# Fitting an antibody to a pyrimidine/purine nucleoside phosphorylase

A surface that mixes charged side chains, aromatic rings and exposed backbone poses a chemical problem: a binder must cover the nonpolar patches without burying polar groups that lack partners. An antibody Fv faced such a site on the pyrimidine/purine nucleoside phosphorylase of Anaeromyxobacter sp. All structures and outcomes described here were computed, not measured.

Target sequence: MNDRPRPCSNPAMLKHNTYFEGGVQSVGFERNGRRHTVGVVDAGEFHFATDAAERMTVVSGELWAKLPGEAAFRPFASGTVFEVPAKSGFEVKALAPAAYLCEFL

Starting antibody: VH: QVQLVQSGAEVKKPGASVKVSCKASGYTFTDYFINWVRQAPGQGLEWMGDIFPETDYKQYDKKFQGRVTMTRDTSISTAYMELSRLRSDDTAVYYCARFGLSMVGSRNKQVWGQGTTVTVSS VL: DIQMTQSPSFLSASVGDRVTITCRASQGISGFLAWYQQKPEKAPKRLIYAASYLASGVPSRFSGSGSGTEFTLTISSLQPEDFATYYCQQLLSTPYTFGQGTKLEIK

Modelled complex:
């Protein structure tokens, strides 16, 4: 299963994405020519590969992420941001559901 | 329904390699980390590493770095752990496990394989 | 690496006793901790996940508490089938280290 959302073929139509047997769910949209998803990570651990660079903003709750080149997980509380390079990846863990905004750069 | 079935017991001489298989069923194999844990006779549990089958992303305990290789074949939902240059202190039961995540919910169900005994003796 | 230290290493108790096992992490792990029971010749069985949540099918006499660096497993009324070795494991950062174990014997 590819864990990246596919682009919407109709820009006015919201696209629902489900990954990891429902452990991550998102709705995708385009704004000012840039793809976005708003999603929820359930309690769990996940590995995401990136094609485009991504900016992740935690909207509600807390995510722990291990970013490329870092040795340890760091907590990202609501209102904090992290970025992941193109053609890379990152690990995410959550003890409870957390919401995020992902911008594809 | 979620099940991990491991390959059978192995007897090896020092310096050899062993490759243990772990076949998954009852869930989407590529969506979950597979962890490898070993236990020497009379000893505690020792985490060796994990693999994320979708991306082939791997993490090893530095104790085994250079001797362990974790792989998978997604077409048959099977993970593998190979340990090379075996020593007598590698004698242990080797487990594969889908820890799930230490998290709430049905997706977080933890499953262990039955274990594979590897004996390394001259 | 995060070290997990269990206390005590060995415990002897009677049926009906309240038993407490502690686990200390060498650095903060938030709530990323699981507790396991292991009987001889068997794979470990997870009792508690995320520090305090009871795994499906585990008797309610088992409970877990703690956050950060100190965690406890409690058996409120010990039963004969609880004779086993108990492990904690941190699940925040690899290597996902286990405590050294607590062997519980029933008097």
């Amino acid at each position: 299963m590819n864990d990246r959302p596919r682009p919407c073929s109709n820009p006015a139509m919201l696209k629902h994405n489900t990954y990891f047997e429902g452990g991550v769910q998102s709705v995708g949209f385009e704004r000012n020519g840039r793809r976005h998803t708003v999603g929820v990570v359930d309690a769990g651990e996940f590995h995401f590969a990136t094609d485009a660079a991504e900016r992740m903003t935690v909207v509600s709750g807390e995510l722990w992420a291990k970013l490329p080149g870092e040795a340890a997980f760091r907590p990202f509380a609501s209102g904090t941001v992290f970025e992941v390079p193109a053609k890379s990846g990152f690990e995410v863990k959550a003890l409870a559901p957390a919401a995020y905004l992902c911008e594809f750069l | 329904q979620v099940q991990l079935v491991q390959s059978g017991a192995e007897v090896k001489k020092p310096g050899a390699s062993v490759k243990v298989s772990c076949k998954a069923s009852g869930y989407t194999f590529t969506d979950y980390f597979i962890n490898w844990v070993r236990q020497a006779p009379g000893q505690g549990l020792e985490w060796m590493g994990d693999i994320f089958p979708e991306t082939d992303y791997k993490q090893y305990d530095k104790k085994f770095q250079g001797r362990v290789t974790m792989t998978r074949d997604t077409s048959i939902s099977t993970a593998y752990m190979e340990l090379s240059r075996l020593r007598s202190d590698d004698t242990a039961v080797y487990y594969c496990a889908r820890f799930g995540l230490s998290m709430v919910g049905s997706r977080n169900k933890q499953v262990w394989g039955q274990g594979t005994t590897v004996t390394v003796s001259s | 690496d995060i070290q997990m230290t269990q206390s005590p290493s060995f415990l002897s108790a009677s049926v009906g006793d309240r038993v407490t096992i502690t686990c200390r992490a060498s650095q903060g792990i938030s709530g990323f901790l699981a507790w396991y029971q292991q009987k001889p010749e068997k794979a470990p069985k997870r009792l508690i996940y995320a520090a305090s949540y009871l795994a499906s099918g585990v008797p309610s006499r088992f409970s877990g508490s703690g956050s950060g660096t100190e965690f406890t497993l409690t058996i409120s009324s010990l039963q004969p089938e609880d004779f086993a070795t108990y492990y904690c494991q941190q699940l925040l950062s690899t290597p996902y280290t286990f405590g050294q174990g607590t062997k519980l014997e029933i008097k």

Numbering is sequential along each chain. Antibody residues carry the label VH or VL, and unlabelled residues belong to the target. Each candidate was compared with the parent sequence, the best design up to that point.

## 1. Aromatic side chains in three loops

VH Phe52Ser + Tyr57Glu + Leu101Tyr + VL Phe32Tyr ranked level with the starting sequence, which remained the parent.

VH Tyr101 added hydrogen bonds to the backbones of Glu45 and Ala94. However, VH Ser52 traded packing against Phe20 and His47 for a hydrogen bond to His47, and VH Glu57 lost the tyrosine's hold on His47 and Glu91. The antibody shifted, separating VH Thr28 from Glu21. Gains and losses may have cancelled.

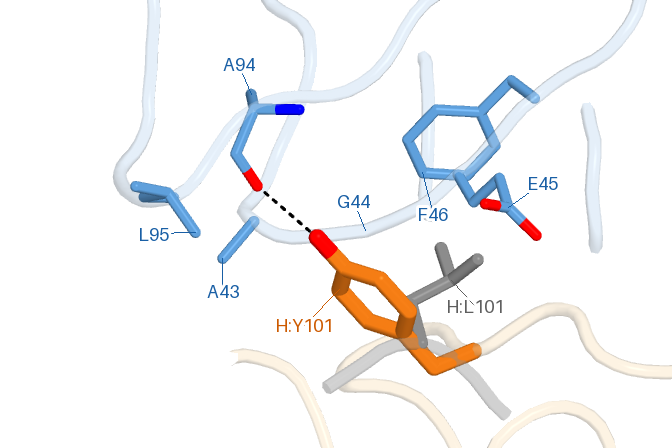
VH Leu101Tyr is shown near Gly44, Glu45 and Ala94, with the old side chain gray, the new one orange and the target blue. Only one of the repeated predictions is pictured each time, with dashes for its possible hydrogen bonds; only those that persist from model to model count as bonds in the text.

## 2. The first and third VH loops

VH Asp31Ser + Leu101Ala + Val104Ile was favored by the calculation and became the parent sequence.

VH Ser31 still lay against Phe20 but no longer placed a negative charge beside Glu21. The larger VH Ile104 reached Gly22 and Asp42, while VH Ala101 only grazed Ala43 and Gly44. Reduced repulsion and added packing were both plausible contributors, although neither was isolated.

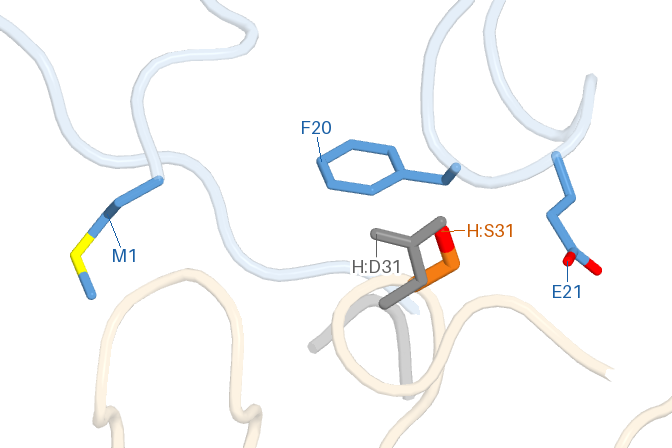
VH Asp31Ser is shown with Phe20 and Glu21.

## 3. Redistributing acidic groups

The calculation disfavored VH Ser31Asp + Glu54Gly + Ile104Asp, and the candidate was dropped.

VH Asp31 returned a carboxylate to the vicinity of Glu21, and VH Asp104 replaced nonpolar packing with a like charge near Asp42. VH Gly54 lost contact with Phe20, and the hydrogen bond from VH Ser102 to Asp42 disappeared. Together, repulsion and lost contacts probably outweighed the removal of an acid near Asp3.

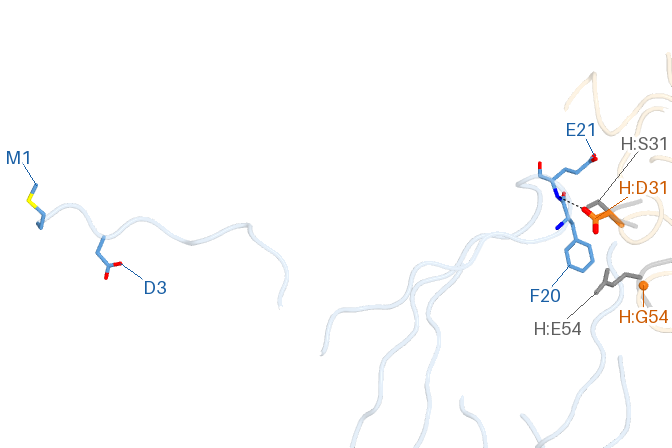
VH Ser31Asp + Glu54Gly appears with Asp3, Phe20 and Glu21.

## 4. A VH leucine and two VL serines

VH Ala101Leu + VL Ser52Thr + Ser93Asn ranked higher, and all three swaps were carried forward.

The restored VH Leu101 covered Ala43 and Gly44 and formed a backbone hydrogen bond with the latter. VL Asn93 rested against Ala72 and bonded to the backbone of Phe73, which serine had scarcely reached. Both changes plausibly improved the fit; VL Thr52 made no lasting contact.

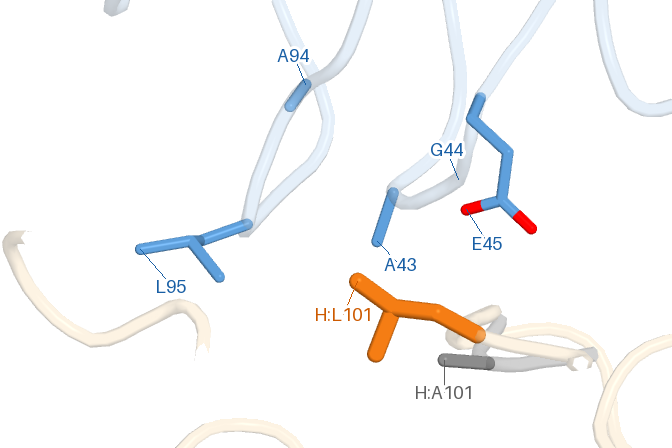
VH Ala101Leu is shown with Ala43, Gly44 and Glu45.

## 5. Branched side chains and a histidine

VH Gln59Val + Gly100His + Ser102Ile + VL Phe32Ile left the ranking essentially unchanged and was not kept.

VH Val59 could not reproduce the glutamine's hydrogen bonds to Lys66 and Glu91. VL Ile32 retained Leu95 but lost Trp64, Lys93 and Ala94. VH Ile102 exchanged a bond to Asp42 for packing against Ala43 and Leu95, perhaps compensating, while VH His100 found no steady target partner.

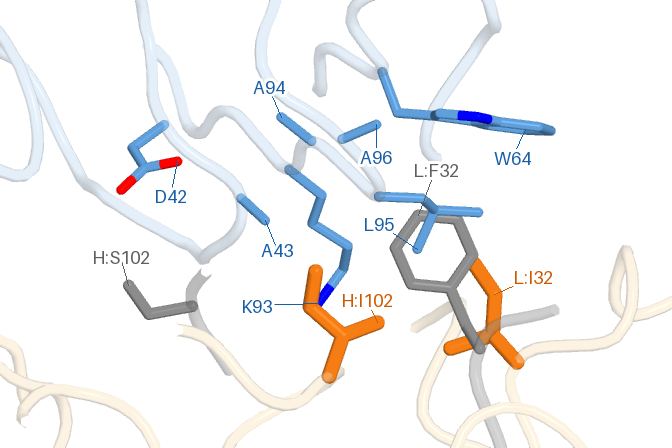
VL Phe32Ile + VH Ser102Ile appears with Asp42, Ala43, Trp64 and Leu95.

## 6. The margin of the interface

The calculation was indifferent to VH Ile34Met + Glu54Ser + Asp56Gly, so the parent sequence stood.

VH positions 34 and 56 had no steady target contact before or after. VH Ser54 only brushed Phe20, suggesting that the glutamate's packing there was dispensable.

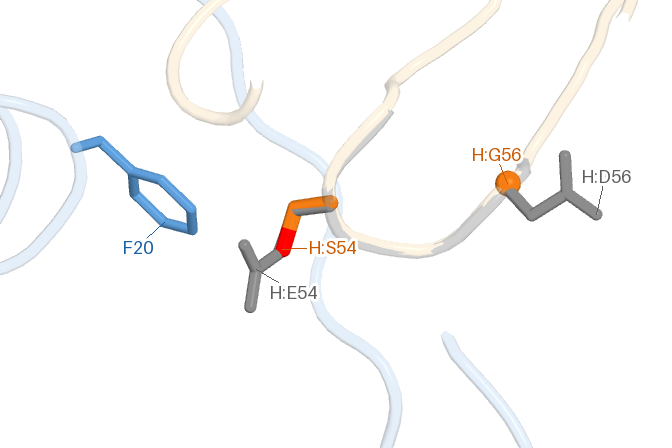
VH Glu54Ser + Asp56Gly is shown with Phe20.

## 7. Opposite charges in the third VH loop

VH Asp56Gly + Met103Arg + Ile104Asp ranked alongside the parent sequence and was set aside.

VH Met103 had packed against Ala43 and Pro97, and VH Ile104 against Gly22 and Asp42. Their charged replacements made only glancing contacts, while VH Arg107 moved its hydrogen bond from the backbone of Phe20 to that of Glu21. Nonpolar side chains appeared unnecessary at this pair of positions.

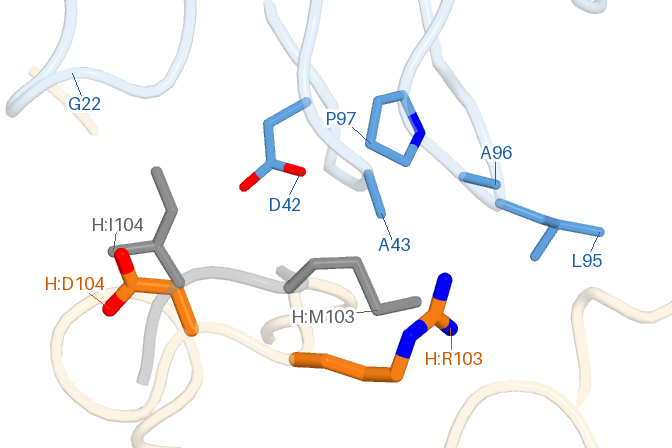
VH Met103Arg + Ile104Asp appears with Asp42, Leu95 and Pro97.

## 8. Charge changes in both chains

VH Glu54Ser + Met103Arg + VL Ala55Asp was neither favored nor disfavored, and the parent sequence was retained.

Here VH Arg103 bonded to the backbone of Leu95, but the bonds from VH Ser102 to Asp42 and VH Leu101 to Gly44 were lost, possibly an even exchange. VL Asp55 did not engage the target.

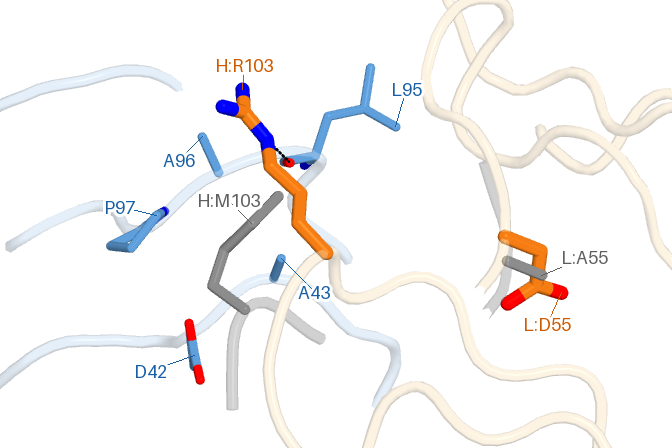
VH Met103Arg + VL Ala55Asp is shown with Ala43, Leu95 and Pro97.

## 9. Two aspartates and an arginine

No clear change in rank followed VH Ser31Asp + Met103Arg + Ile104Asp, which was not adopted.

The third VH loop behaved much as in candidate 7. VH Asp31 again approached the charge of Glu21 while bonding to its backbone. Both aspartates had also appeared in candidate 3, so their cost evidently depended on the accompanying swaps.

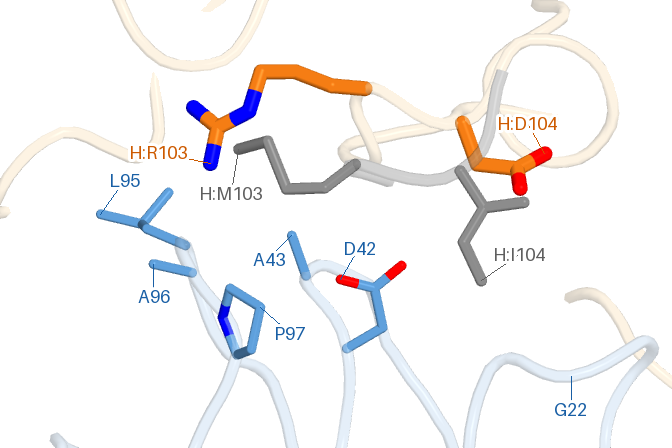
VH Met103Arg + Ile104Asp appears with Gly22, Asp42 and Leu95.

## 10. The third loop of each chain

VH Arg107Met + VL Leu92Tyr + Asn93Met ranked far lower and was rejected.

VH Arg107 had formed a salt bridge with Asp42 and a hydrogen bond to the Phe20 backbone; methionine kept only the packing against Phe46. VL Tyr92 engaged Ala72 and the Phe73 backbone, abandoning Trp64 and Lys93, and VL Met93 lost the asparagine's hydrogen bond. Removing a positive charge from this acidic patch was a likely cost, though the VL swaps could have shared responsibility.

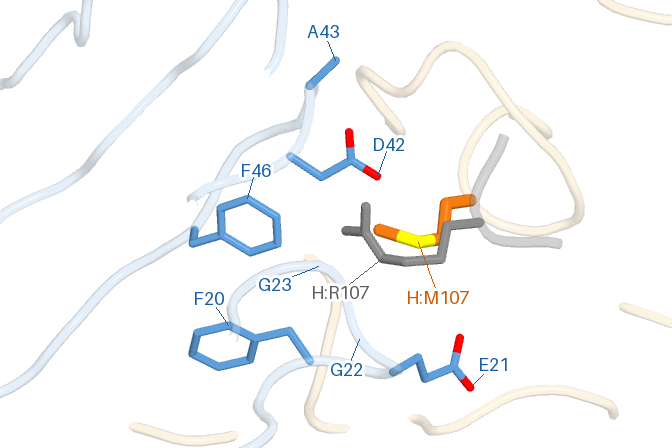
VH Arg107Met is shown with Phe20, Glu21, Asp42 and Phe46.

## 11. A more polar third VH loop

The calculation favored VH Phe99Asn + Met103Arg + Ile104Asp + Gln110Ser, making it the parent sequence.

VH Arg103 bonded to the Leu95 backbone, VH Arg107 bonded to the Glu21 backbone, and VH Leu101 gained packing against Glu45 while losing its bond to Gly44. VH Asn99, VH Asp104 and VH Ser110 made no persistent target contacts. The charged pair had brought no gain in candidates 7 and 9, which pointed to the other two swaps or to the combination. The contacts did not settle the question.

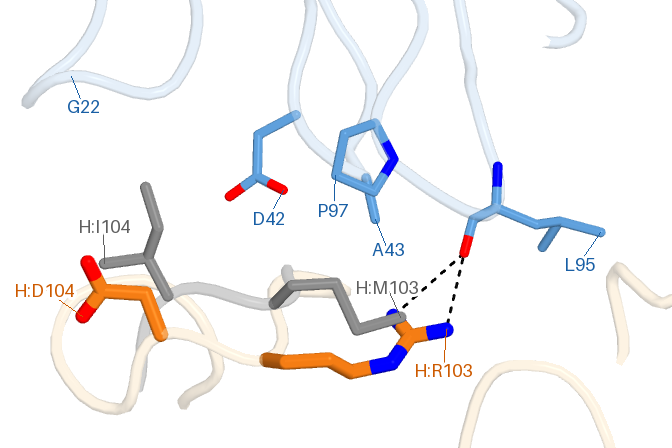
VH Met103Arg + Ile104Asp appears with Asp42, Ala43 and Leu95.

## 12. A valine and two glutamines

VH Phe52Val + Tyr57Gln + Leu101Gln was strongly disfavored and discarded.

VH Phe52 had spanned Phe20, Phe46 and His47, whereas valine reached only His47. VH Gln57 bonded to His47 but lost Glu91, VH Thr55 let go of His47, and VH Gln101 merely skimmed the target. Broad ring surfaces probably suited this aromatic patch. Candidate 1 had lost both rings without penalty, but there VH Tyr101 may have compensated.

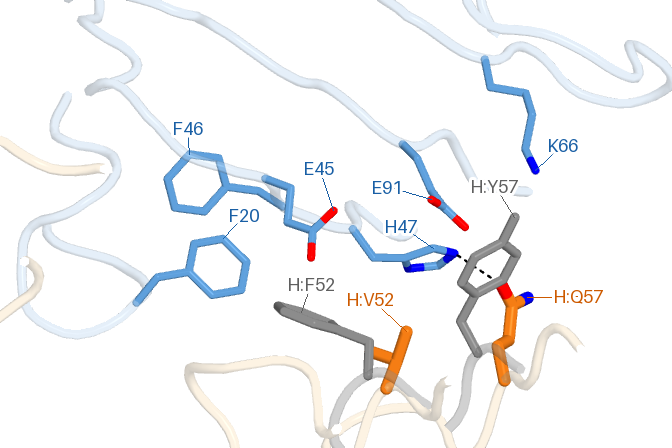
VH Phe52Val + Tyr57Gln is shown with Phe20, Phe46, His47 and Glu91.

## 13. A VH tyrosine and small VL swaps

VH Asn99Tyr + VL Ile29Val + Thr52Ser + Ala55Ser ranked about even with the parent sequence and did not replace it.

VH Tyr99 packed against Glu45 and hydrogen-bonded to it, but VH Leu101 lost that same residue and VH Arg103 lost its bond to Leu95. The swapped VL residues stayed clear of the target. New contacts seemed simply to replace old ones.

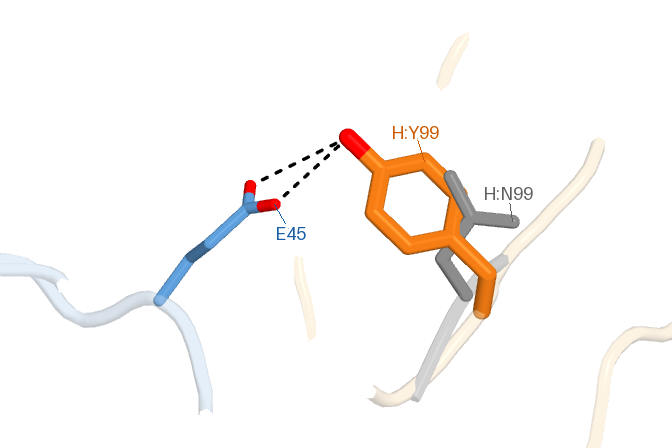
VH Asn99Tyr appears beside Glu45.

## 14. A methionine and peripheral aspartates

The ranking held steady with VH Leu101Met + Ser106Asp + VL Ala55Asp, and the parent sequence was kept.

VH Met101 retained Gly44 but not Ala43 or Glu45, and neither aspartate made a stable target contact. A different nonpolar side chain was apparently tolerated despite its smaller footprint.

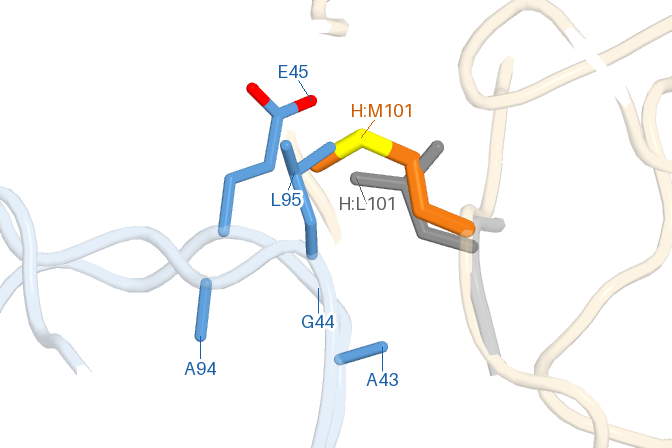
VH Leu101Met is shown with Ala43, Gly44 and Glu45.

## 15. The same methionine with a shorter acid

VH Glu54Asp + Leu101Met + Ser106Asp ranked lower and was not carried forward.

VH Asp54 hardly reached Phe20, and the bonds from VH Gln59 to Glu91 and VH Ser102 to Asp42 disappeared. VH Arg103 traded its Leu95 bond for a salt bridge with Asp42. Comparison with candidate 14 cast suspicion on VH Asp54, but serine had been tolerated there, so lost Phe20 packing alone was an insufficient explanation.

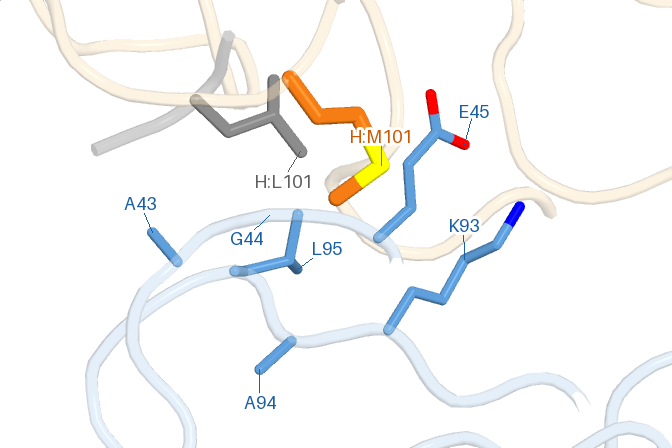
VH Leu101Met appears with Gly44 and Lys93.

## What the target asked of a binder

Candidate 11 was the best overall and ranked far above the start. It carried VH Asp31Ser + Phe99Asn + Met103Arg + Val104Asp + Gln110Ser + VL Ser52Thr + Ser93Asn.

Final antibody: VH: QVQLVQSGAEVKKPGASVKVSCKASGYTFTSYFINWVRQAPGQGLEWMGDIFPETDYKQYDKKFQGRVTMTRDTSISTAYMELSRLRSDDTAVYYCARNGLSRDGSRNKSVWGQGTTVTVSS VL: DIQMTQSPSFLSASVGDRVTITCRASQGISGFLAWYQQKPEKAPKRLIYAATYLASGVPSRFSGSGSGTEFTLTISSLQPEDFATYYCQQLLNTPYTFGQGTKLEIK

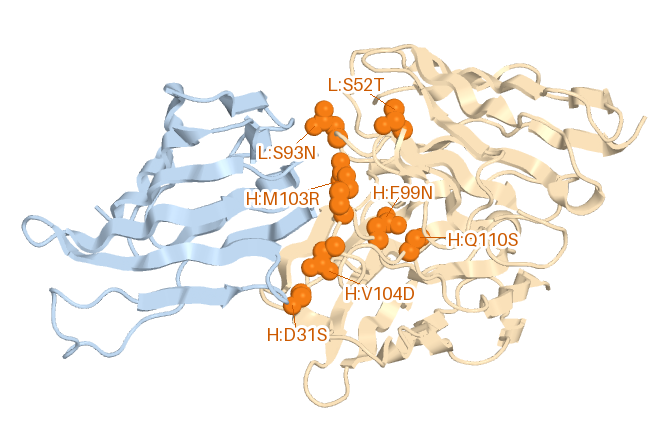
The final complex shows the target in pale blue, the antibody in pale orange and the changed side chains as orange spheres.

The predictions favored aromatic rings at VH 52 and VH 57 around His47, a sizeable nonpolar side chain at VH 101 over Gly44, and arginine at VH 107 opposite Asp42. Near Glu21, they favored neutral hydroxyl-bearing residues: VH Thr28, VH Ser31 and VH Tyr32. In the preferred model, VL Phe32 and VL Leu92 covered Trp64, VL Tyr96 bonded to Lys93, and VL Asn93 reached the Phe73 backbone.

Because swaps came in groups, these preferences remained inferences. The clearest combinations to avoid removed both VH rings along with VH Leu101, or removed VH Arg107 along with VL Leu92 and VL Asn93. Acids near Glu21 and Asp42 called for caution, since the calculation accepted them in some settings and not in others.